Nanobody recognition of an anti-sigma factor antagonist

The target was an anti-sigma factor antagonist from Streptomycetaceae: MSPLSLTHRDTAAGPVLLVAGELDFVHAAELRRQVEGLVLHAGQCLVLDLSGVEFCDSTGITALLAARQHALAAEAEVVLAAVPAHLERILTIVGLVQVFTLRATAEDT

The starting binder was a nanobody, numbered here sequentially rather than by an antibody scheme: QLQLVESGGGLVQAGGSMRLSCAASRNVGDMLLGWHRQAPGKQRELVAKIFFEFPEYADSVKGRFTISRDNTKNTVYLQMNSLKVEDTAVYYCAAFDLGSGEHYWGQGTQVTVSS

Here is the predicted structure of the unmutated complex.
Amino acid sequence: MSPLSLTHRDTAAGPVLLVAGELDFVHAAELRRQVEGLVLHAGQCLVLDLSGVEFCDSTGITALLAARQHALAAEAEVVLAAVPAHLERILTIVGLVQVFTLRATAEDT
Amino acid sequence: QLQLVESGGGLVQAGGSMRLSCAASRNVGDMLLGWHRQAPGKQRELVAKIFFEFPEYADSVKGRFTISRDNTKNTVYLQMNSLKVEDTAVYYCAAFDLGSGEHYWGQGTQVTVSS
Repeated sequence: MSPLSLTHRDTAAGPVLLVAGELDFVHAAELRRQVEGLVLHAGQCLVLDLSGVEFCDSTGITALLAARQHALAAEAEVVLAAVPAHLERILTIVGLVQVFTLRATAEDT
Repeated sequence: QLQLVESGGGLVQAGGSMRLSCAASRNVGDMLLGWHRQAPGKQRELVAKIFFEFPEYADSVKGRFTISRDNTKNTVYLQMNSLKVEDTAVYYCAAFDLGSGEHYWGQGTQVTVSS
């Protein structure tokens, strides 16, 4: 299992954050910290590319919800992109699929 | 090792209200909590579930039932309004721990709605 790896890039539509590895009790605070450090402007979209997430627990889900709150506070949107099947199943079980905006790929075009 | 104990059931007239409570023996704040029911001769069905602040309801109870919780008391509630005879069932409290994959069930409380 890989420790959490976060890679940030900016696009015209907003920041894209590639999330890879373990999003769990040990690592979730780093995701939260990096998202809180992102500058978001009204009308932009924060994209969380989850294609590399190997594991996610309830603490990891809390970090995703915190990212959503950060975007909403800036009058921006959040999108969860390329959600792995195992994580999408968890989101479905806990009733959060309708809370998030899901997209098949991280690419805007 | 989680115990769930339901209370608040009983007999109520159609159109009335009732509040069910479910006390957990330990902290359940990070679990998926819910209420299920089983009417005589029917399969157990989900009524409502809640994860953190995000509730979800079966179509048959939307607008009439409200799930909520009080983490300081390790308790989850089901407020049932505009009750119908078809709501008659045994109501079960449930908890699902995402980390362990364990499901926990209470013993159930009877709700009977008379016309």

All structures and outcomes below are predictions from a structural model, and none was verified by measurement.

Round 1. The mutation F54L replaced a phenylalanine in the binder's CDR2 that rested against L65, L96 and V99 of the target. In the prediction, it seemed to diminish affinity greatly, and the starting sequence remained the working design. The variant could not be placed reliably on the target, so its contacts were unknown. Leucine is hydrophobic too, which suggested that this patch of helical residues called for the reach or flat face of an aromatic ring.

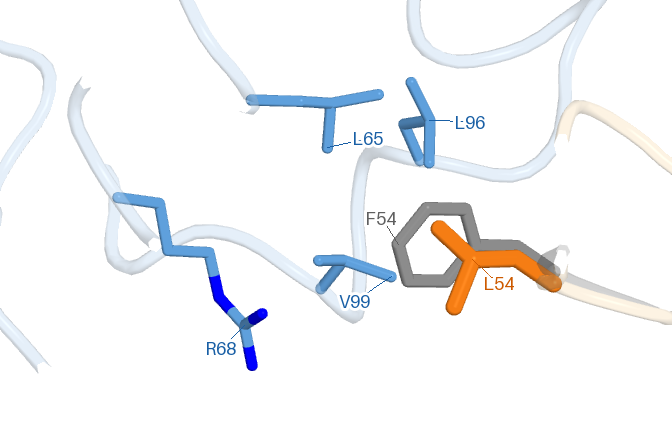
F54L is shown with target residues L65, R68, L96 and V99, with the old side chain in gray, the new one in orange and the target's residues in blue. Only one of the repeated predictions is pictured each time, with dashes for its possible hydrogen bonds; the text counts only contacts that most of the models share.

Round 2. D30Q and F51M were made together. The binder's D30, in CDR1, grazed target S58, while F51, in CDR2, lay against target I61, V94 and L96. Predicted affinity afterward stood far below that of the working design, and the pair was dropped. No dependable binding geometry emerged. Trading a rigid ring for flexible methionine may have loosened the hydrophobic packing, although the two mutations could not be judged separately.

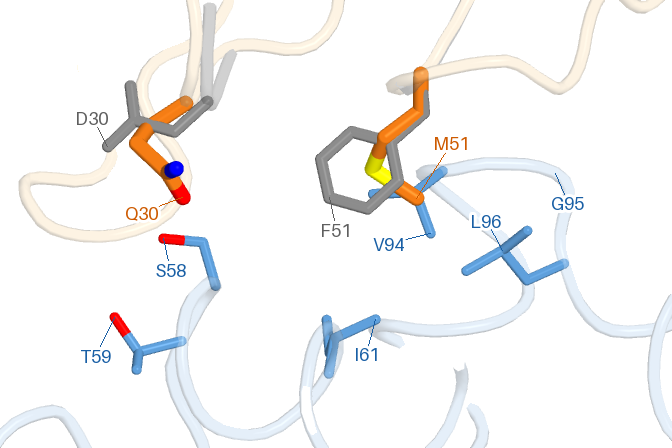
F51M and D30Q are overlaid on the earlier design's pose, beside target S58, T59, I61, V94, G95 and L96.

Round 3. The same binder positions, one skimming target S58 and the other seated on I61, V94 and L96, received D30K and F51V. The computed outcome for binding was a steep decline, so the working design stood. The model again found no convincing complex. Valine may have been too short to fill the space of the ring, but the charge reversal at position 30 could also have contributed.

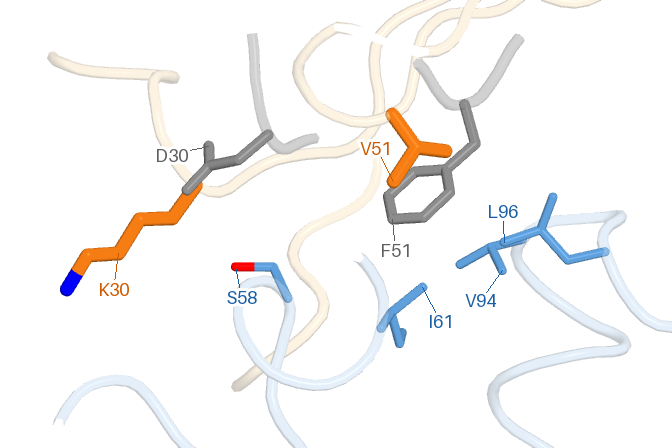
F51V and D30K are shown with target S58, I61, V94 and L96.

Round 4. D30T, K49Q, F51Y and E56H were combined. Besides the contacts of D30 and F51, these involved a hydrogen bond from binder K49 to the backbone of target I93, and a glancing contact between binder E56 and target G95. What the set produced in the model was much weaker binding, and it was discarded. The variant's position on the target was uncertain. Losing the lysine's bond or pressing a hydroxyl into a nonpolar site might each have been costly, but no single mutation could be blamed.

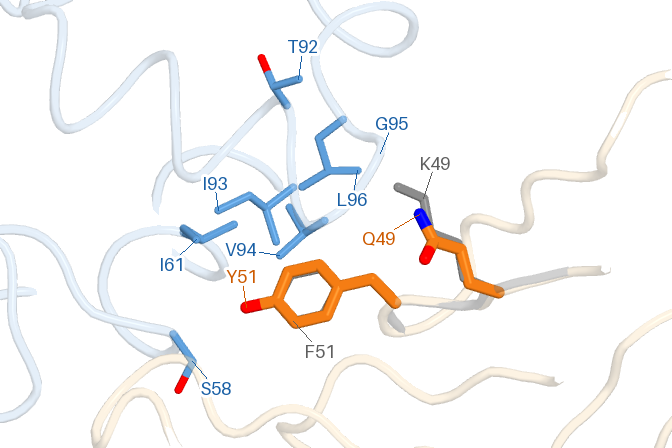
F51Y and K49Q are overlaid on the earlier design's pose, beside target S58, I61, T92, I93, V94, G95 and L96.

Round 5. L98I altered a CDR3 leucine that leaned on target V94. The model suggested that it left affinity higher than before, and the variant became the working design. I98 kept the contact with V94 and also reached target I90. Because isoleucine matches leucine in size but branches closer to the backbone, the gain probably came from a better fit of shape to these two helical residues.

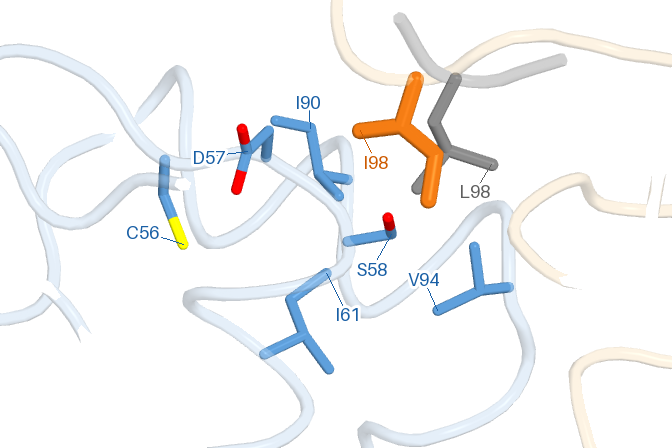
L98I is shown with target C56, D57, S58, I61, I90 and V94.

Round 6. G29A, F52L, D97E and H103W were introduced at once. Of the old binder residues, only F52 met the target with any regularity, brushing S58 and T62. With these mutations applied, binding was predicted to go up, and all four were carried forward. L52 lightly touched target T62 and L65, W103 just reached target I93, and A29 and E97 made no lasting contact. The large indole may have begun to cover the hydrophobic I93, but such faint contacts neither explained the gain nor singled out its source.

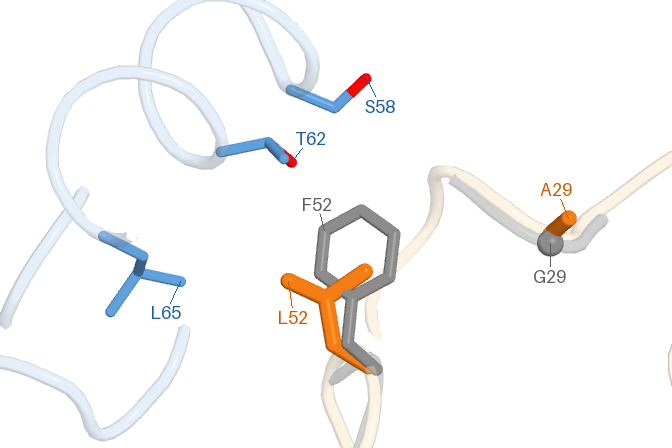
F52L and G29A are shown with target S58, T62 and L65.

Round 7. F54Y and E56T changed the CDR2 ring lying on target L65, L96 and V99, along with the glutamate that skirted target G95. The pair seemed to enhance modelled affinity and joined the working design. Y54 and T56 touched the same residues as their predecessors, so the contacts offered no explanation. Tyrosine preserved the aromatic face that leucine had lacked in round 1, but whether the benefit came from its hydroxyl or from replacing the charged glutamate remained open.

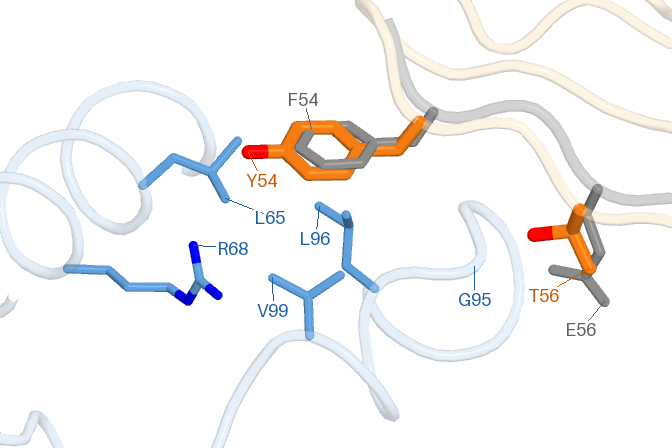
F54Y and E56T are shown with target L65, R68, G95, L96 and V99.

Round 8. F51H, T56S, F96R and G99A were tried as a group. Binder F51 now sat against target S58, I61, V94 and L96, and binder F96 against target I93. The binder's T56 only brushed target G95, as its G99 did target F55 and D57. Computed affinity after the mutations stood far below that of the working design, and none was kept. No trustworthy arrangement of the two proteins was found. A plausible cause was the placing of polar histidine and charged arginine on largely nonpolar surfaces, though neither was tested alone.

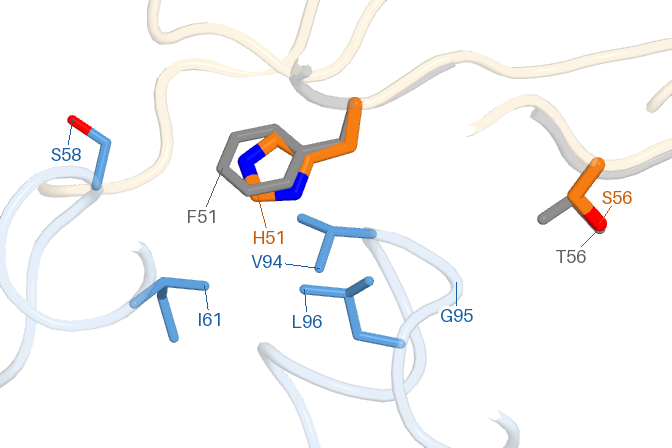
F51H and T56S are overlaid on the earlier design's pose, beside target S58, I61, V94, G95 and L96.

Round 9. F51Y and L52H were made in CDR2, where F51 covered target S58, I61, V94 and L96, and L52 grazed target T62 and L65. The predicted outcome for binding was a decline, and the working design was retained. Y51 held the three hydrophobic partners but gave up S58, against which binder D30 now settled. H52 kept the leucine's light contacts. Both mutations added polar groups, which may have shed water without gaining hydrogen bonds in return, and either could have been responsible.

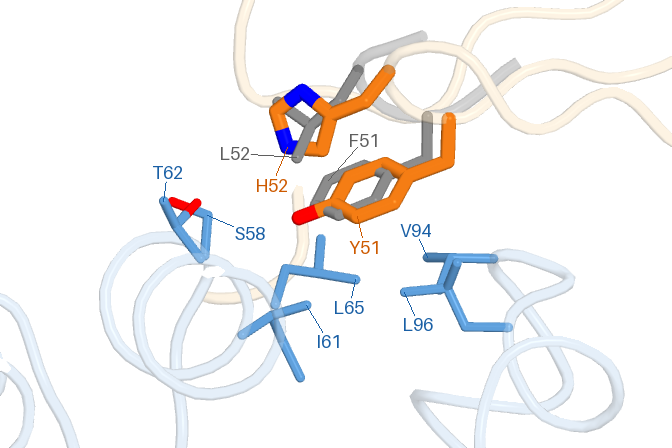
F51Y and L52H are shown with target S58, I61, T62, L65, V94 and L96.

Round 10. F96L and I98L put leucine at two CDR3 positions. Binder F96 had rested on target I93, and I98 by this stage spanned target D57, S58, I90 and V94. What the pair produced was weaker predicted binding, and it was set aside. The leucine at binder position 96 scarcely reached I93, the one at 98 retained only S58 and V94, and binder W103 lost the close contact it had developed with I93. The likely cause was thinner coverage of this target helix, in keeping with the preference for isoleucine seen in round 5.

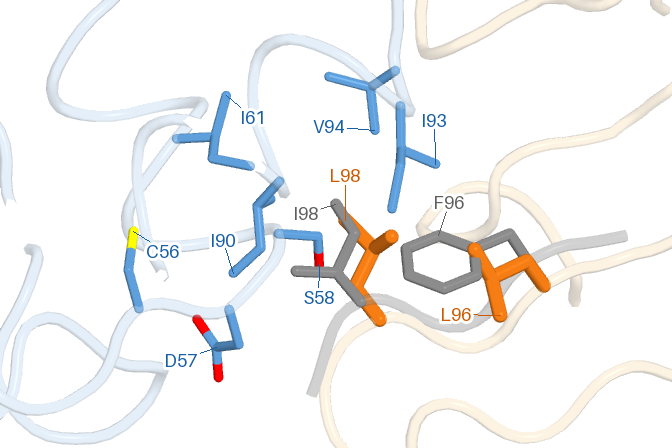
I98L and F96L are shown with target C56, D57, S58, I61, I90, I93 and V94.

Round 11. I98W exchanged the isoleucine lying across target D57, S58, I90 and V94 for tryptophan. The model suggested that this left affinity far lower than before, so I98 stayed. W98 still met I90 and V94 but no longer D57 or S58, and binder W103 ceased to press on target I93. The indole was probably too bulky for the site and disturbed the seating of the rest of CDR3.

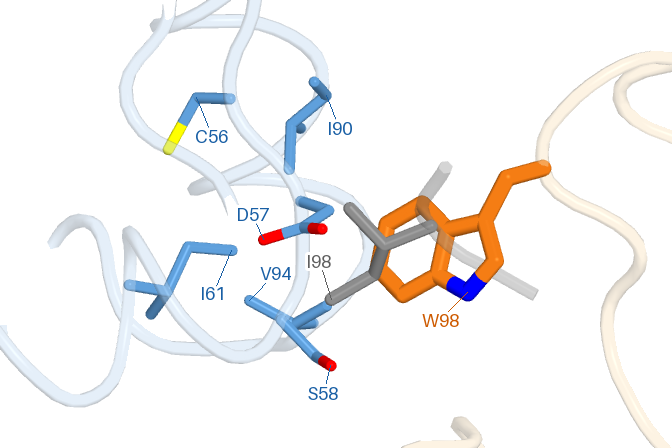
I98W is shown with target C56, D57, S58, I61, I90 and V94.

Round 12. P55I replaced a CDR2 proline that had no persistent contact with the target. Once it was applied, computed binding went up, and the variant became the working design. I55 made no regular contact either, but the interface shifted elsewhere. Binder D30 settled against target S58 and formed a hydrogen bond with it, I98 extended to target I61, and binder L32 drew away from target I93. Proline restricts the backbone, so its removal may have let the loops seat differently.

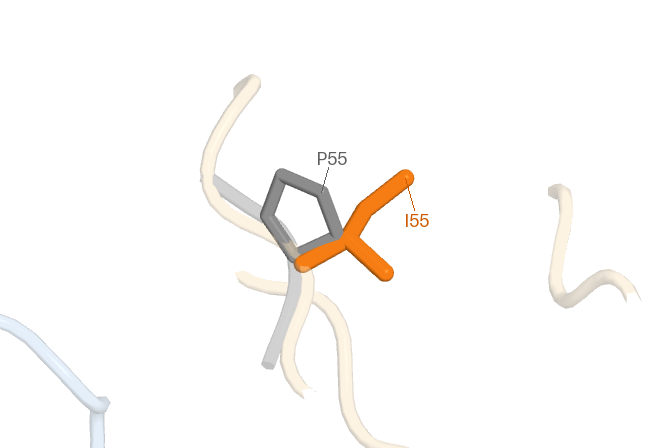
P55I is shown with no target residue near enough to be drawn.

Round 13. G99V added a side chain to a CDR3 glycine that skimmed the target loop at F55, C56 and D57. The mutation seemed to diminish predicted affinity and was not adopted. The new valine pressed on target F55 and D57, and binder L32 regained target I93. However, D30 lost both its hydrogen bond and its packing with target S58, and I98 lost target I61. The added bulk apparently undid the seating reached in round 12, at a cost that the new local contacts did not repay.

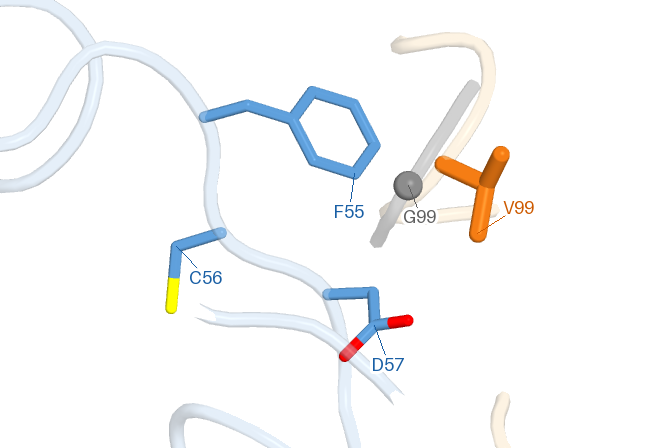
G99V is shown with target F55, C56 and D57.

Round 14. L32K substituted lysine for the CDR1 leucine that abutted target V94. Modelled affinity afterward stood far below that of the working design, which kept its leucine. The model could not settle on a bound arrangement. Since binder F51 and I98 also gathered around V94, the lysine probably brought a charge into a hydrophobic cluster that offered nothing to compensate it.

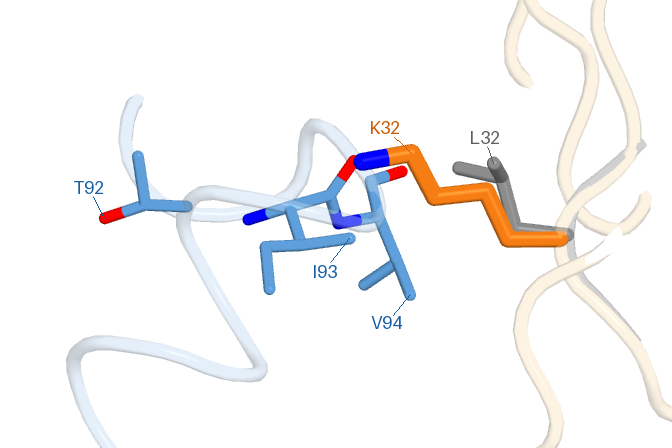
L32K is overlaid on the earlier design's pose, beside target T92, I93 and V94.

Round 15. W103T was made in the binder, at the CDR3 tryptophan that lay on target I93. The expected outcome for binding was a decline, and W103 was retained. T103 had no stable contact with the target. Binder K49 also lost a hydrogen bond it had acquired to the backbone of target T92, and I98 left target I61, although L32 returned to I93. Threonine was presumably too small to replace the indole, which appeared both to cover I93 and to support contacts elsewhere.

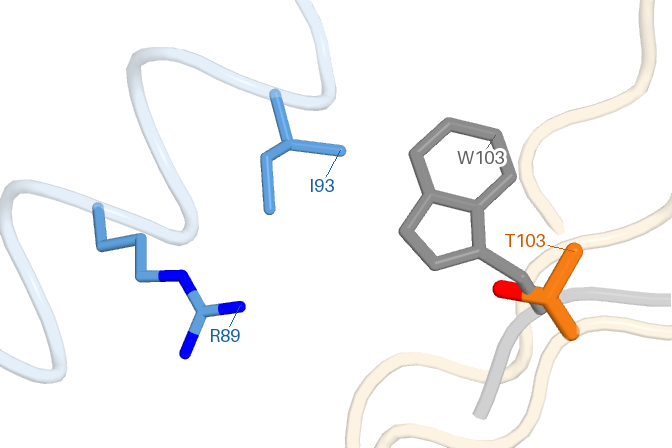
W103T is shown with target R89 and I93.

Round 16. Y54F was paired with W103T, changing the tyrosine on target L65, L96 and V99 as well as the tryptophan on target I93. What they produced in the calculation was weaker binding, and neither was kept. F54 held the same partners as the tyrosine, while T103 and the rest of the interface repeated the changes of round 15. Removing the tryptophan could therefore have accounted for the decline, leaving the value of the tyrosine hydroxyl unresolved.

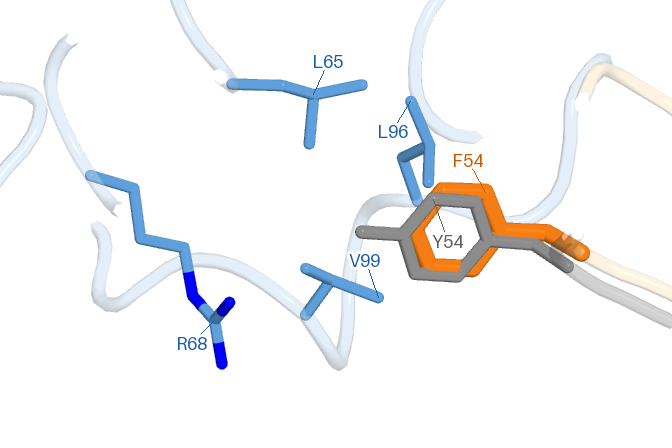
Y54F is shown with target L65, R68, L96 and V99.

Round 17. Y54D put aspartate in place of the ring resting on target L65, L96 and V99. The model suggested that it left affinity much lower than before, and the working design was unchanged. D54 only brushed target V94, G95 and L96. Binder F51 picked up target S58, but D30 lost its bond and packing there, and K49 lost its bond to the backbone of target T92. A short, charged side chain probably could not cover the hydrophobic patch, which agreed with the preference for a ring inferred in round 1.

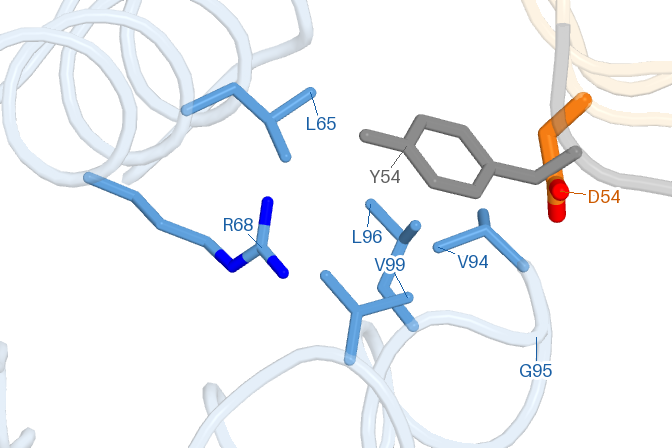
Y54D is shown with target L65, R68, V94, G95, L96 and V99.

The best design overall was that of round 12, whose predicted binding ranked far above that of the start. It carried G29A, F52L, F54Y, P55I, E56T, D97E, L98I and H103W.

Its sequence was: QLQLVESGGGLVQAGGSMRLSCAASRNVADMLLGWHRQAPGKQRELVAKIFLEYITYADSVKGRFTISRDNTKNTVYLQMNSLKVEDTAVYYCAAFEIGSGEWYWGQGTQVTVSS

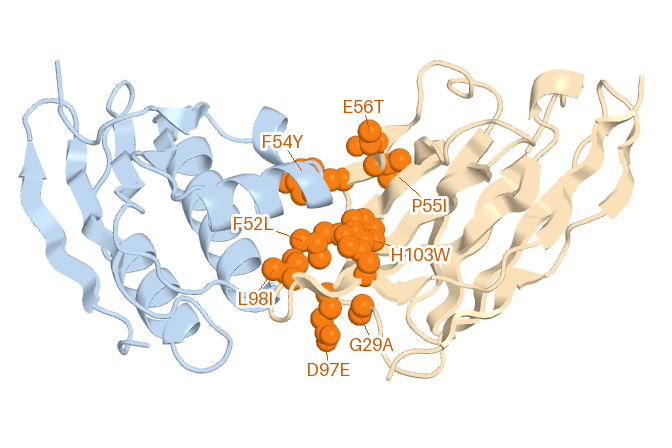
The whole final complex is shown with the target in pale blue, the binder in pale orange and the side chains that differ from the start as orange spheres.

The predictions favored a binder that covered the target's hydrophobic helical surface with closely fitted side chains. In CDR2, this meant an aromatic ring at position 54, over target L65, L96 and V99, and phenylalanine at 51, over target I61, V94 and L96. Every variant lacking F51 fared worse, though each carried other mutations too. Leucine at binder position 32 suited target V94, and large aromatics at 96 and 103 suited target I93. At binder position 98, isoleucine outranked both leucine and tryptophan, and in the best design it spanned target D57, S58, I61, I90 and V94. Hydrogen bonds from binder K49 to the backbone of target T92 and I93, and from binder D30 to target S58, accompanied this packing, although neither binder residue was mutated alone.

The predictions also favored isoleucine over proline at binder position 55, away from direct contact, and glycine over valine at 99, beside the target loop. They argued against charges on the hydrophobic contacts, as at binder positions 32 and 54, against smaller nonaromatic side chains in place of the rings at 54 and 103, and against added bulk at 98 or 99.